Designing a minibinder against a Peptidase M15A domain protein

The target is the Peptidase M15A C-terminal domain-containing protein from a Deltaproteobacteria bacterium.

Target sequence: MVNWKYVKYFKPEEFDDPLYPGSGRLIDGVLLYMLVRLREETGWPIRPHHEVGGCVDVDGSHGHAENSYHLLENGAMAVDFHFITTASFREQFYAVCNAGFPGIGVYQDWAHPGFHVDRRPKNRTQIWKRENGKYIYILR

Starting binder sequence: MLDYKKLEERLDKLPDKNGGKQFKDMVKNVYKANPDNPLLIIGIAKMYLELLKKDLKKAGVTKKQIKTLEKGANKIIKKMEKEYEEMQ

Backbone model:
Amino acid sequence: MVNWKYVKYFKPEEFDDPLYPGSGRLIDGVLLYMLVRLREETGWPIRPHHEVGGCVDVDGSHGHAENSYHLLENGAMAVDFHFITTASFREQFYAVCNAGFPGIGVYQDWAHPGFHVDRRPKNRTQIWKRENGKYIYILR
Amino acid sequence: MLDYKKLEERLDKLPDKNGGKQFKDMVKNVYKANPDNPLLIIGIAKMYLELLKKDLKKAGVTKKQIKTLEKGANKIIKKMEKEYEEMQ
Repeated sequence: MVNWKYVKYFKPEEFDDPLYPGSGRLIDGVLLYMLVRLREETGWPIRPHHEVGGCVDVDGSHGHAENSYHLLENGAMAVDFHFITTASFREQFYAVCNAGFPGIGVYQDWAHPGFHVDRRPKNRTQIWKRENGKYIYILR
Repeated sequence: MLDYKKLEERLDKLPDKNGGKQFKDMVKNVYKANPDNPLLIIGIAKMYLELLKKDLKKAGVTKKQIKTLEKGANKIIKKMEKEYEEMQ
């Protein structure tokens, strides 16, 4: 379990499943560390999309498939977020890539364009984008 | 791991102009950050190229110049894919 008193830049409620206050404390610690490092290296604030179920998903109520890394039963190893920055979206993608997440979703069609990141096994590495509601997978 | 010396040699053949430097810098840096995940390097290169092409168009780079970059970048990506497949 994450020791939140030593966590920079983030509070656990930023990762809550909206139906289960406090559940954000259960986010995967390695994923959280990677986000902290990403925030520190870029200097760009990170806004997790917890209010729409884009972080911890306790019971699958937010439209995630049963094998989703957002699900608590699968380790809560995924976060949807956007940066607060004037950097171009390409520069934002580059920064996300340098952090080394083996799962990266690119969502320019969100209200706040941003990213899904996860800690899937490296042999299942996947990068995708969504354009106008359609998913386009780059690897496999 | 992908052979960095071979990768660097192929990247160095891509001209810097019209997005080439940005593409090469990205591949080199992503490799250094993630040398143990060839799939990630390949996937990032493909996606970054798409985003780069959009930015070049907005900056007024011509369709022909963007196509030239794309052809060179895709050749490098295909070499990485082939090298990865040979590891399997």

All structures and binding outcomes here are computed predictions, not measurements.

1. The first variant makes four replacements in the starting binder, our initial baseline: Asp36Gln, Leu40Gly, Leu51Arg and Leu52Gln. Asp36, in a loop, forms a salt bridge with target Lys122. Along helix 3, Leu40 touches target Gly100 and Thr125, Leu51 touches Phe89, Arg90 and Phe93, and Leu52 touches Arg90. The variant scores far below the baseline, and no reliable complex emerges. Lost hydrophobic surface and a positive charge near target Arg90 are both plausible causes.

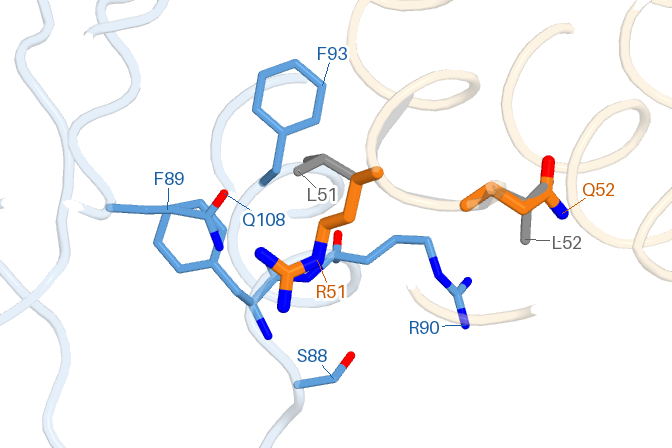
Leu51Arg and Leu52Gln, overlaid on the baseline's pose near target Phe89, Arg90 and Phe93, with old side chains gray, new ones orange and target residues blue. Dashes in these pictures mark polar contacts in a single prediction; the discussion ignores those that don't recur across predictions.

2. Leu52Val alone shortens a helix 3 side chain resting against target Arg90. The variant scores about level with the baseline and is not kept. Valine still reaches Arg90, although binder Asp55 no longer packs against it. Position 52 seems to tolerate a smaller hydrophobic residue.

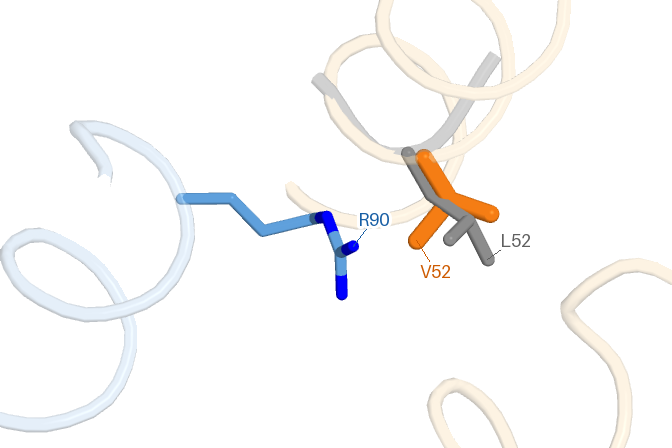
Leu52Val beside target Arg90.

3. Leu39Ala trims a helix 3 residue lying against target Thr125, while Leu51Asp changes the one meeting target Phe89, Arg90 and Phe93. The result is expected to be a much weaker binder, and its placement is uncertain. Aspartate might seem a good partner for Arg90, but burying a charge beside two aromatic rings is probably costly. The alanine may also contribute.

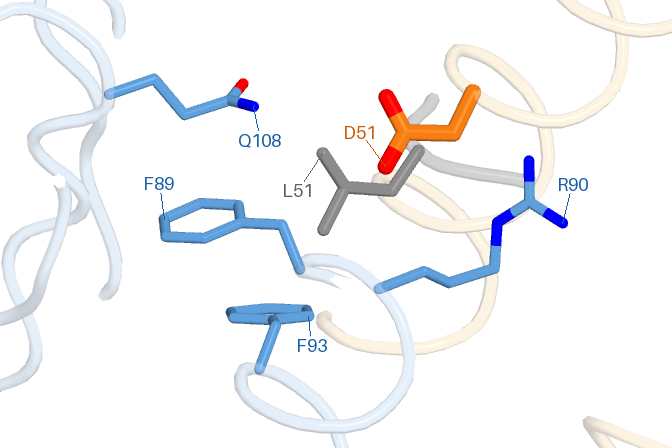
Leu51Asp among target Phe89, Arg90, Phe93 and Gln108.

4. Asp36Gly and Leu51Arg alter the binder's salt bridge to target Lys122 and its contact with target Phe89, Arg90 and Phe93. This pair scores far below the baseline, with no dependable binding geometry. A charge of either sign may be unwelcome at position 51, though glycine could also loosen the loop.

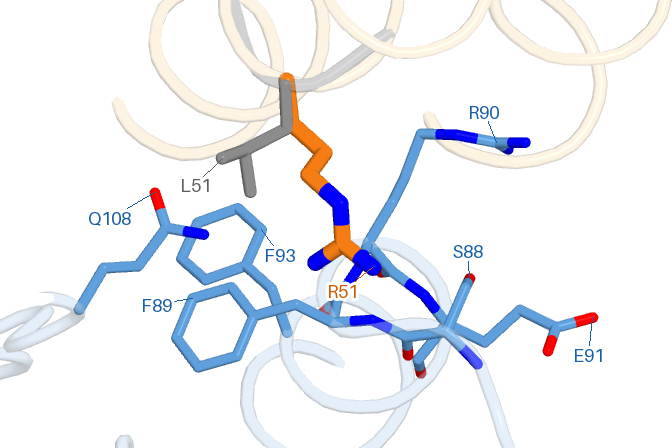
Leu51Arg, overlaid on the baseline's pose near target Phe89, Arg90 and Phe93.

5. Asn29Phe and Val30Glu in helix 2 accompany Ile42Val and Ile44Ser in helix 3. Asn29 hydrogen-bonds to target Tyr94, and Val30 grazes Tyr94 and Asn98. Ile42 contacts target Leu139, and Ile44 sits against Cys97 and Ile127. A much weaker binder is expected, and it cannot be placed with confidence. Serine and glutamate may be too polar for the surface around target Cys97, but the four effects cannot be separated.

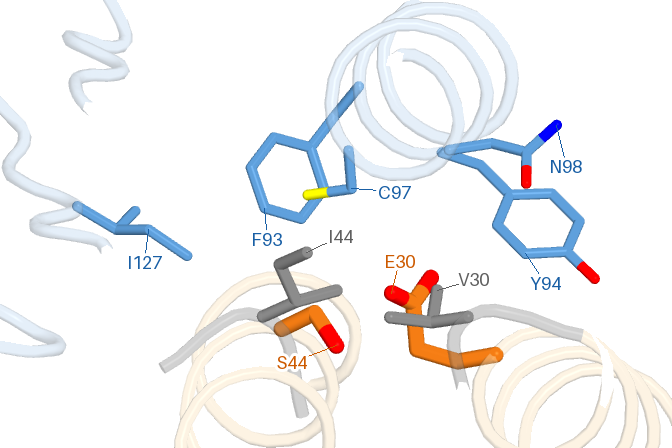
Ile44Ser and Val30Glu near target Tyr94, Cys97, Asn98 and Ile127.

6. This variant combines Ala33Gln, Tyr48Ala, Leu51Arg and Lys54Glu. Ala33, in helix 2, brushes target Asn98. In helix 3, Tyr48 and Leu51 both lean on target Arg90 and Phe93, the tyrosine also hydrogen-bonding to Arg90, and Lys54 pairs with target Glu131. It scores far below the baseline and yields no trustworthy complex. Beyond the arginine, likely liabilities are the missing aromatic ring and a negative charge facing Glu131.

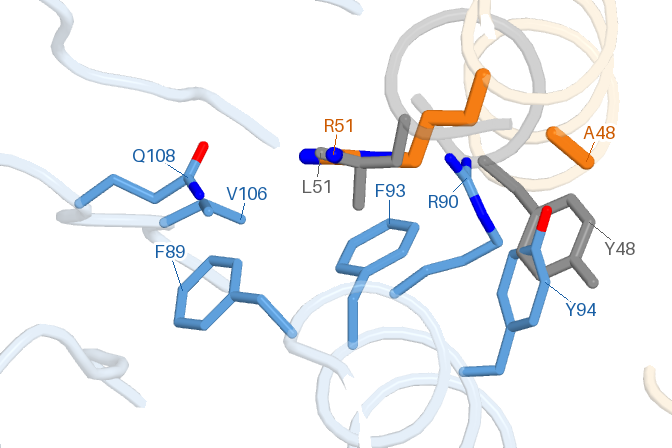
Leu51Arg and Tyr48Ala near target Phe89, Arg90, Phe93 and Tyr94.

7. Gln22Glu changes a helix 2 residue at the edge of target Arg90, and Met47Leu a helix 3 residue touching target Phe93, Val106, Ile127, Trp128, Lys129 and Ile138. The variant is expected to be a stronger binder and becomes the baseline. Glu22 remains peripheral, Leu47 keeps Phe93, Val106 and Ile138, and binder Leu40 gains target Ile127. The less flexible leucine may fit this hydrophobic site at lower cost despite its shorter reach, although neither replacement is tested alone.

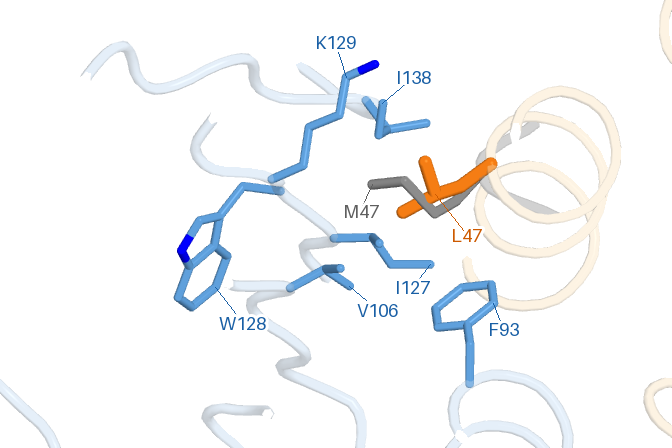
Met47Leu among target Phe93, Val106, Ile127, Trp128, Lys129 and Ile138.

8. Asn34Leu replaces a loop residue that only skims target Cys97 and Gly100. It scores below the baseline. Leucine makes the same faint contacts, so these do not explain the drop; perhaps asparagine better supports the loop's shape.

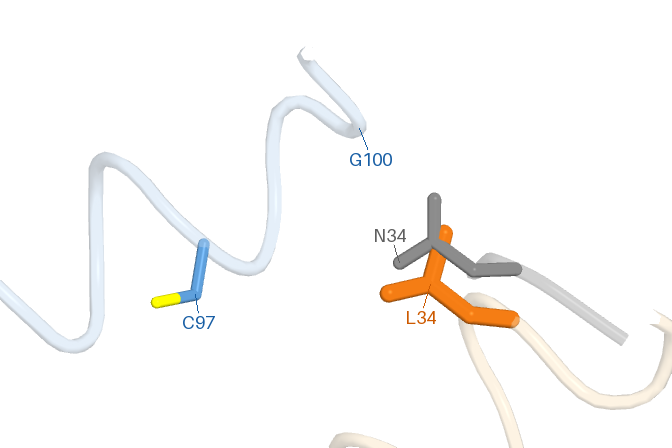
Asn34Leu beside target Cys97 and Gly100.

9. Asp36Tyr and Asn37Gln in the loop join Leu47Val and Asp55Trp in helix 3. Asp36 and Asp55 form salt bridges with target Lys122 and Arg90 respectively, Asn37 hydrogen-bonds to target Thr125, and Leu47 contacts target Phe93, Val106 and Ile138. The variant is expected to be a far weaker binder, with no settled position on the target. Trading two salt bridges for bulky rings may hurt, and valine may be too short at position 47.

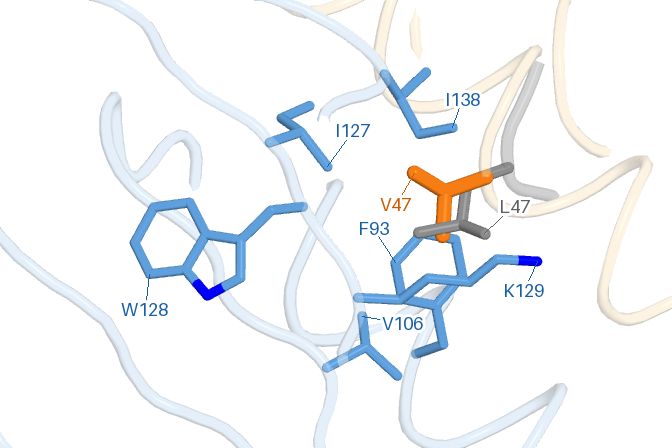
Leu47Val near target Phe93, Val106 and Ile138.

10. Glu50Tyr replaces the helix 3 residue that forms a salt bridge with target Lys129. A weaker binder is expected. Tyrosine lies against Lys129 and hydrogen-bonds to both it and target Glu131, yet these additions apparently fail to repay the lost charge pair. More contacts need not mean a better interface.

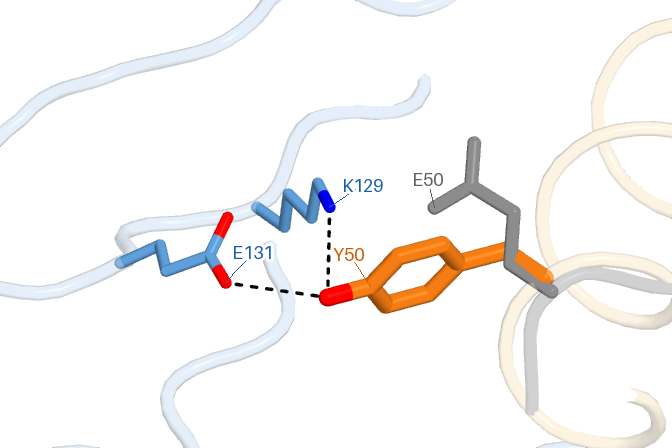
Glu50Tyr beside target Lys129 and Glu131.

11. Met26Phe, Asp36Ser, Leu40Met and Lys54Arg come together. Met26, in helix 2, rests on target Tyr94, and Leu40 on target Gly100, Thr125 and Ile127. Asp36 and Lys54 pair with target Lys122 and Glu131. The variant scores above the baseline, and all four replacements carry forward. Phe26 covers target Tyr94 and Cys97, Ser36 hydrogen-bonds to Lys122, and Met40 meets target Pro102, Ile104 and Thr125. Arg54 keeps the salt bridge and adds a hydrogen bond to target Gln108, though it approaches the target's positive Lys129. Binder Ile44 also gains target Phe93. Broader packing and the added hydrogen bond could explain the gain, but no single replacement can claim it.

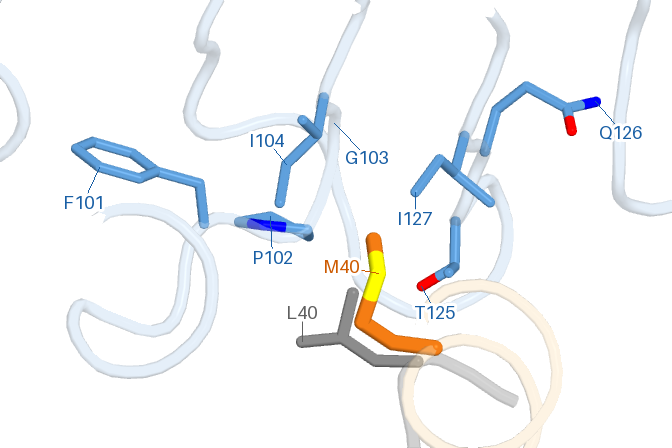
Leu40Met near target Pro102, Ile104, Thr125 and Ile127.

12. Glu22Leu removes a charge from helix 2, where the binder just grazes target Arg90. The variant scores about the same as the baseline, so Glu22 stays. Leucine is equally peripheral, suggesting that this position matters little.

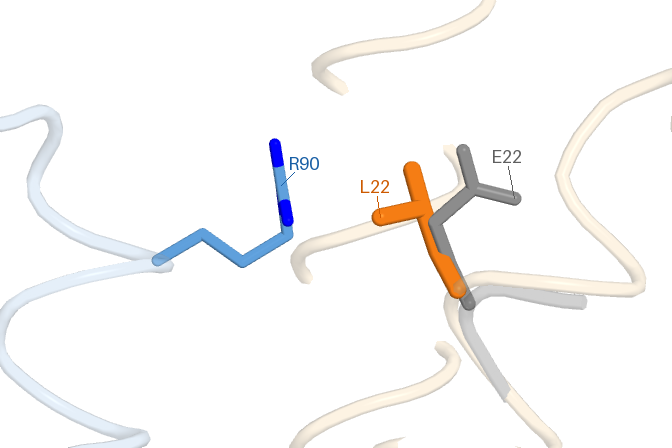
Glu22Leu beside target Arg90.

13. Met40Leu restores the original residue where methionine touches target Pro102, Ile104 and Thr125. This is expected to be a stronger binder and becomes the baseline. Leu40 settles against target Gly100, Phe101 and Thr125, while binder Val30 and Asn37 gain packing with target Cys97 and Lys122 respectively. Leucine's branched shape may seat this region better. Variant 11 therefore probably improves despite its methionine: a successful combination can conceal an unhelpful replacement.

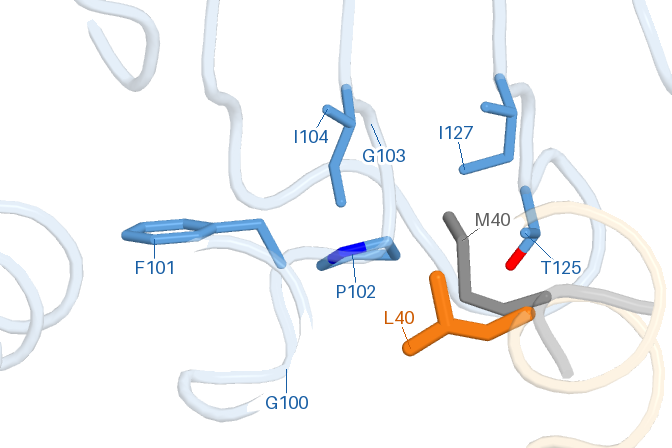
Met40Leu near target Gly100, Phe101, Pro102, Ile104 and Thr125.

14. Asn29Leu changes the helix 2 residue that packs against and hydrogen-bonds to target Tyr94, and Leu52Glu changes a helix 3 contact with target Arg90. The pair scores far below the baseline, without a reliable bound arrangement. Leucine's side chain cannot supply the hydrogen bond, and glutamate may pack poorly along the arginine's carbon chain; either could be responsible.

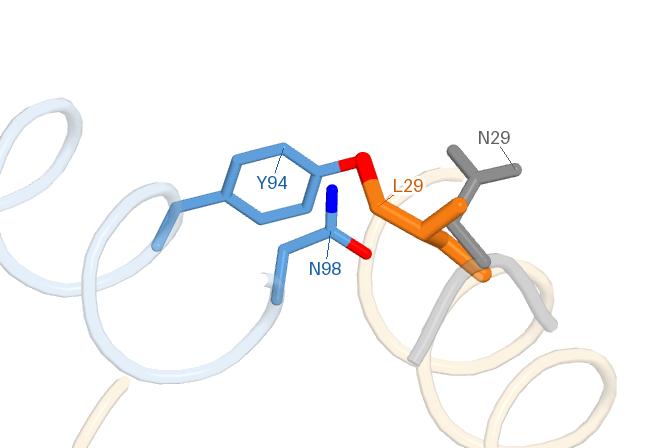
Asn29Leu beside target Tyr94 and Asn98.

15. Leu47Phe and Tyr48Ala alter neighbors in helix 3. Leu47 now touches target Phe93 and Val106, while Tyr48 touches target Arg90, Phe93 and Tyr94 and hydrogen-bonds to Arg90. A much weaker binder is expected, and its position on the target is unresolved. Phenylalanine may crowd one site while alanine leaves a gap in the next.

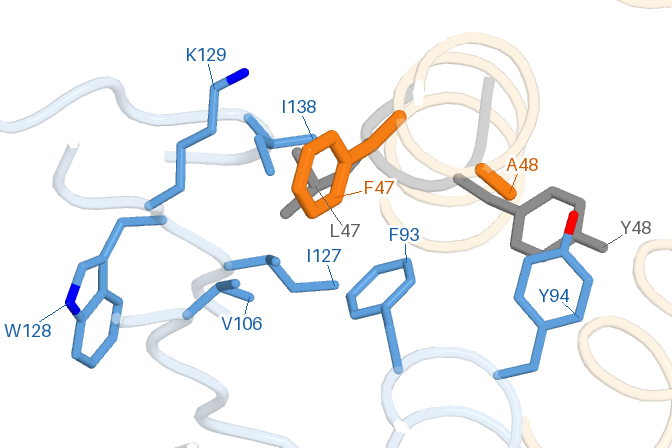
Leu47Phe and Tyr48Ala near target Phe93, Tyr94 and Val106.

16. Ser36Ala in the loop accompanies Gly43Phe, Glu50Asp and Leu51Met in helix 3. Ser36 hydrogen-bonds to target Lys122, and Gly43 lightly contacts target Ile127, Ile138 and Leu139. Glu50 pairs with target Lys129, and Leu51 meets target Phe89, Arg90 and Phe93. The variant scores far below the baseline. Met51 keeps leucine's partners, Phe43 meets Ile138 and binder Leu40 gains Ile127, but Ala36 and Asp50 make no consistent contact. Binder Val30 also loses target Cys97, and binder Asn37 loses target Lys122 and Thr125. Lost polar interactions probably matter, and the ring at position 43 may displace the binder.

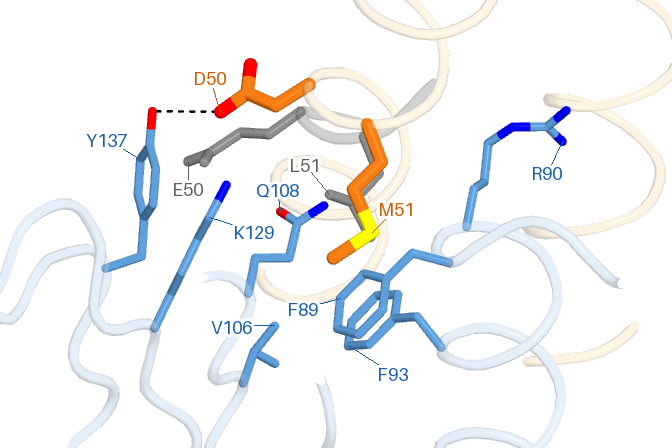
Leu51Met and Glu50Asp near target Phe89, Arg90, Phe93 and Lys129.

The best design overall is variant 13, which carries Gln22Glu, Met26Phe, Asp36Ser, Met47Leu and Lys54Arg. It is expected to be a much stronger binder than the starting design, and its interface is predicted with confidence.

Final binder sequence: MLDYKKLEERLDKLPDKNGGKEFKDFVKNVYKANPSNPLLIIGIAKLYLELLKRDLKKAGVTKKQIKTLEKGANKIIKKMEKEYEEMQ

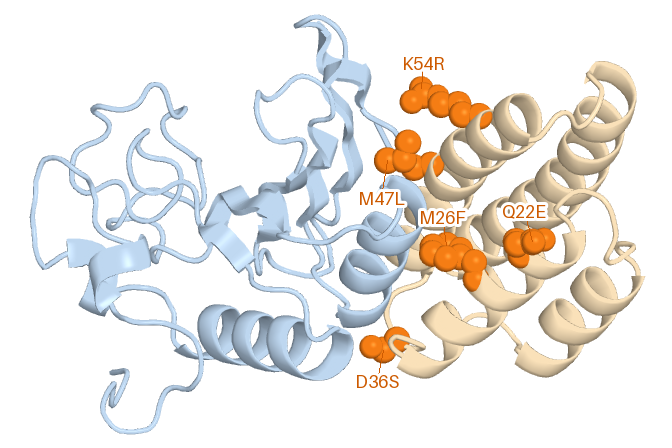
The whole final complex, with the target pale blue, the binder pale orange and side chains that differ from the start as orange spheres.

The predictions favor a hydrophobic face on binder helix 3: Ile44, Leu47, Tyr48 and Leu51 around target Phe93, with leucine rather than methionine at position 40. From helix 2, the aromatic Phe26 and hydrogen-bonding Asn29 engage target Tyr94. Around this core they favor polar partners, with binder Ser36, Asn37, Glu50, Arg54 and Asp55 meeting target Lys122, Thr125, Lys129, Glu131 and Arg90 respectively. Binder position 22 accepts glutamate or leucine, and position 52 leucine or valine.

Single replacements argue against leucine at binder position 34 and tyrosine at 50. Combined replacements, whose evidence is less direct, argue against a charge at 51, alanine at 48, a hydrophobic residue at 29 and bulk at 43.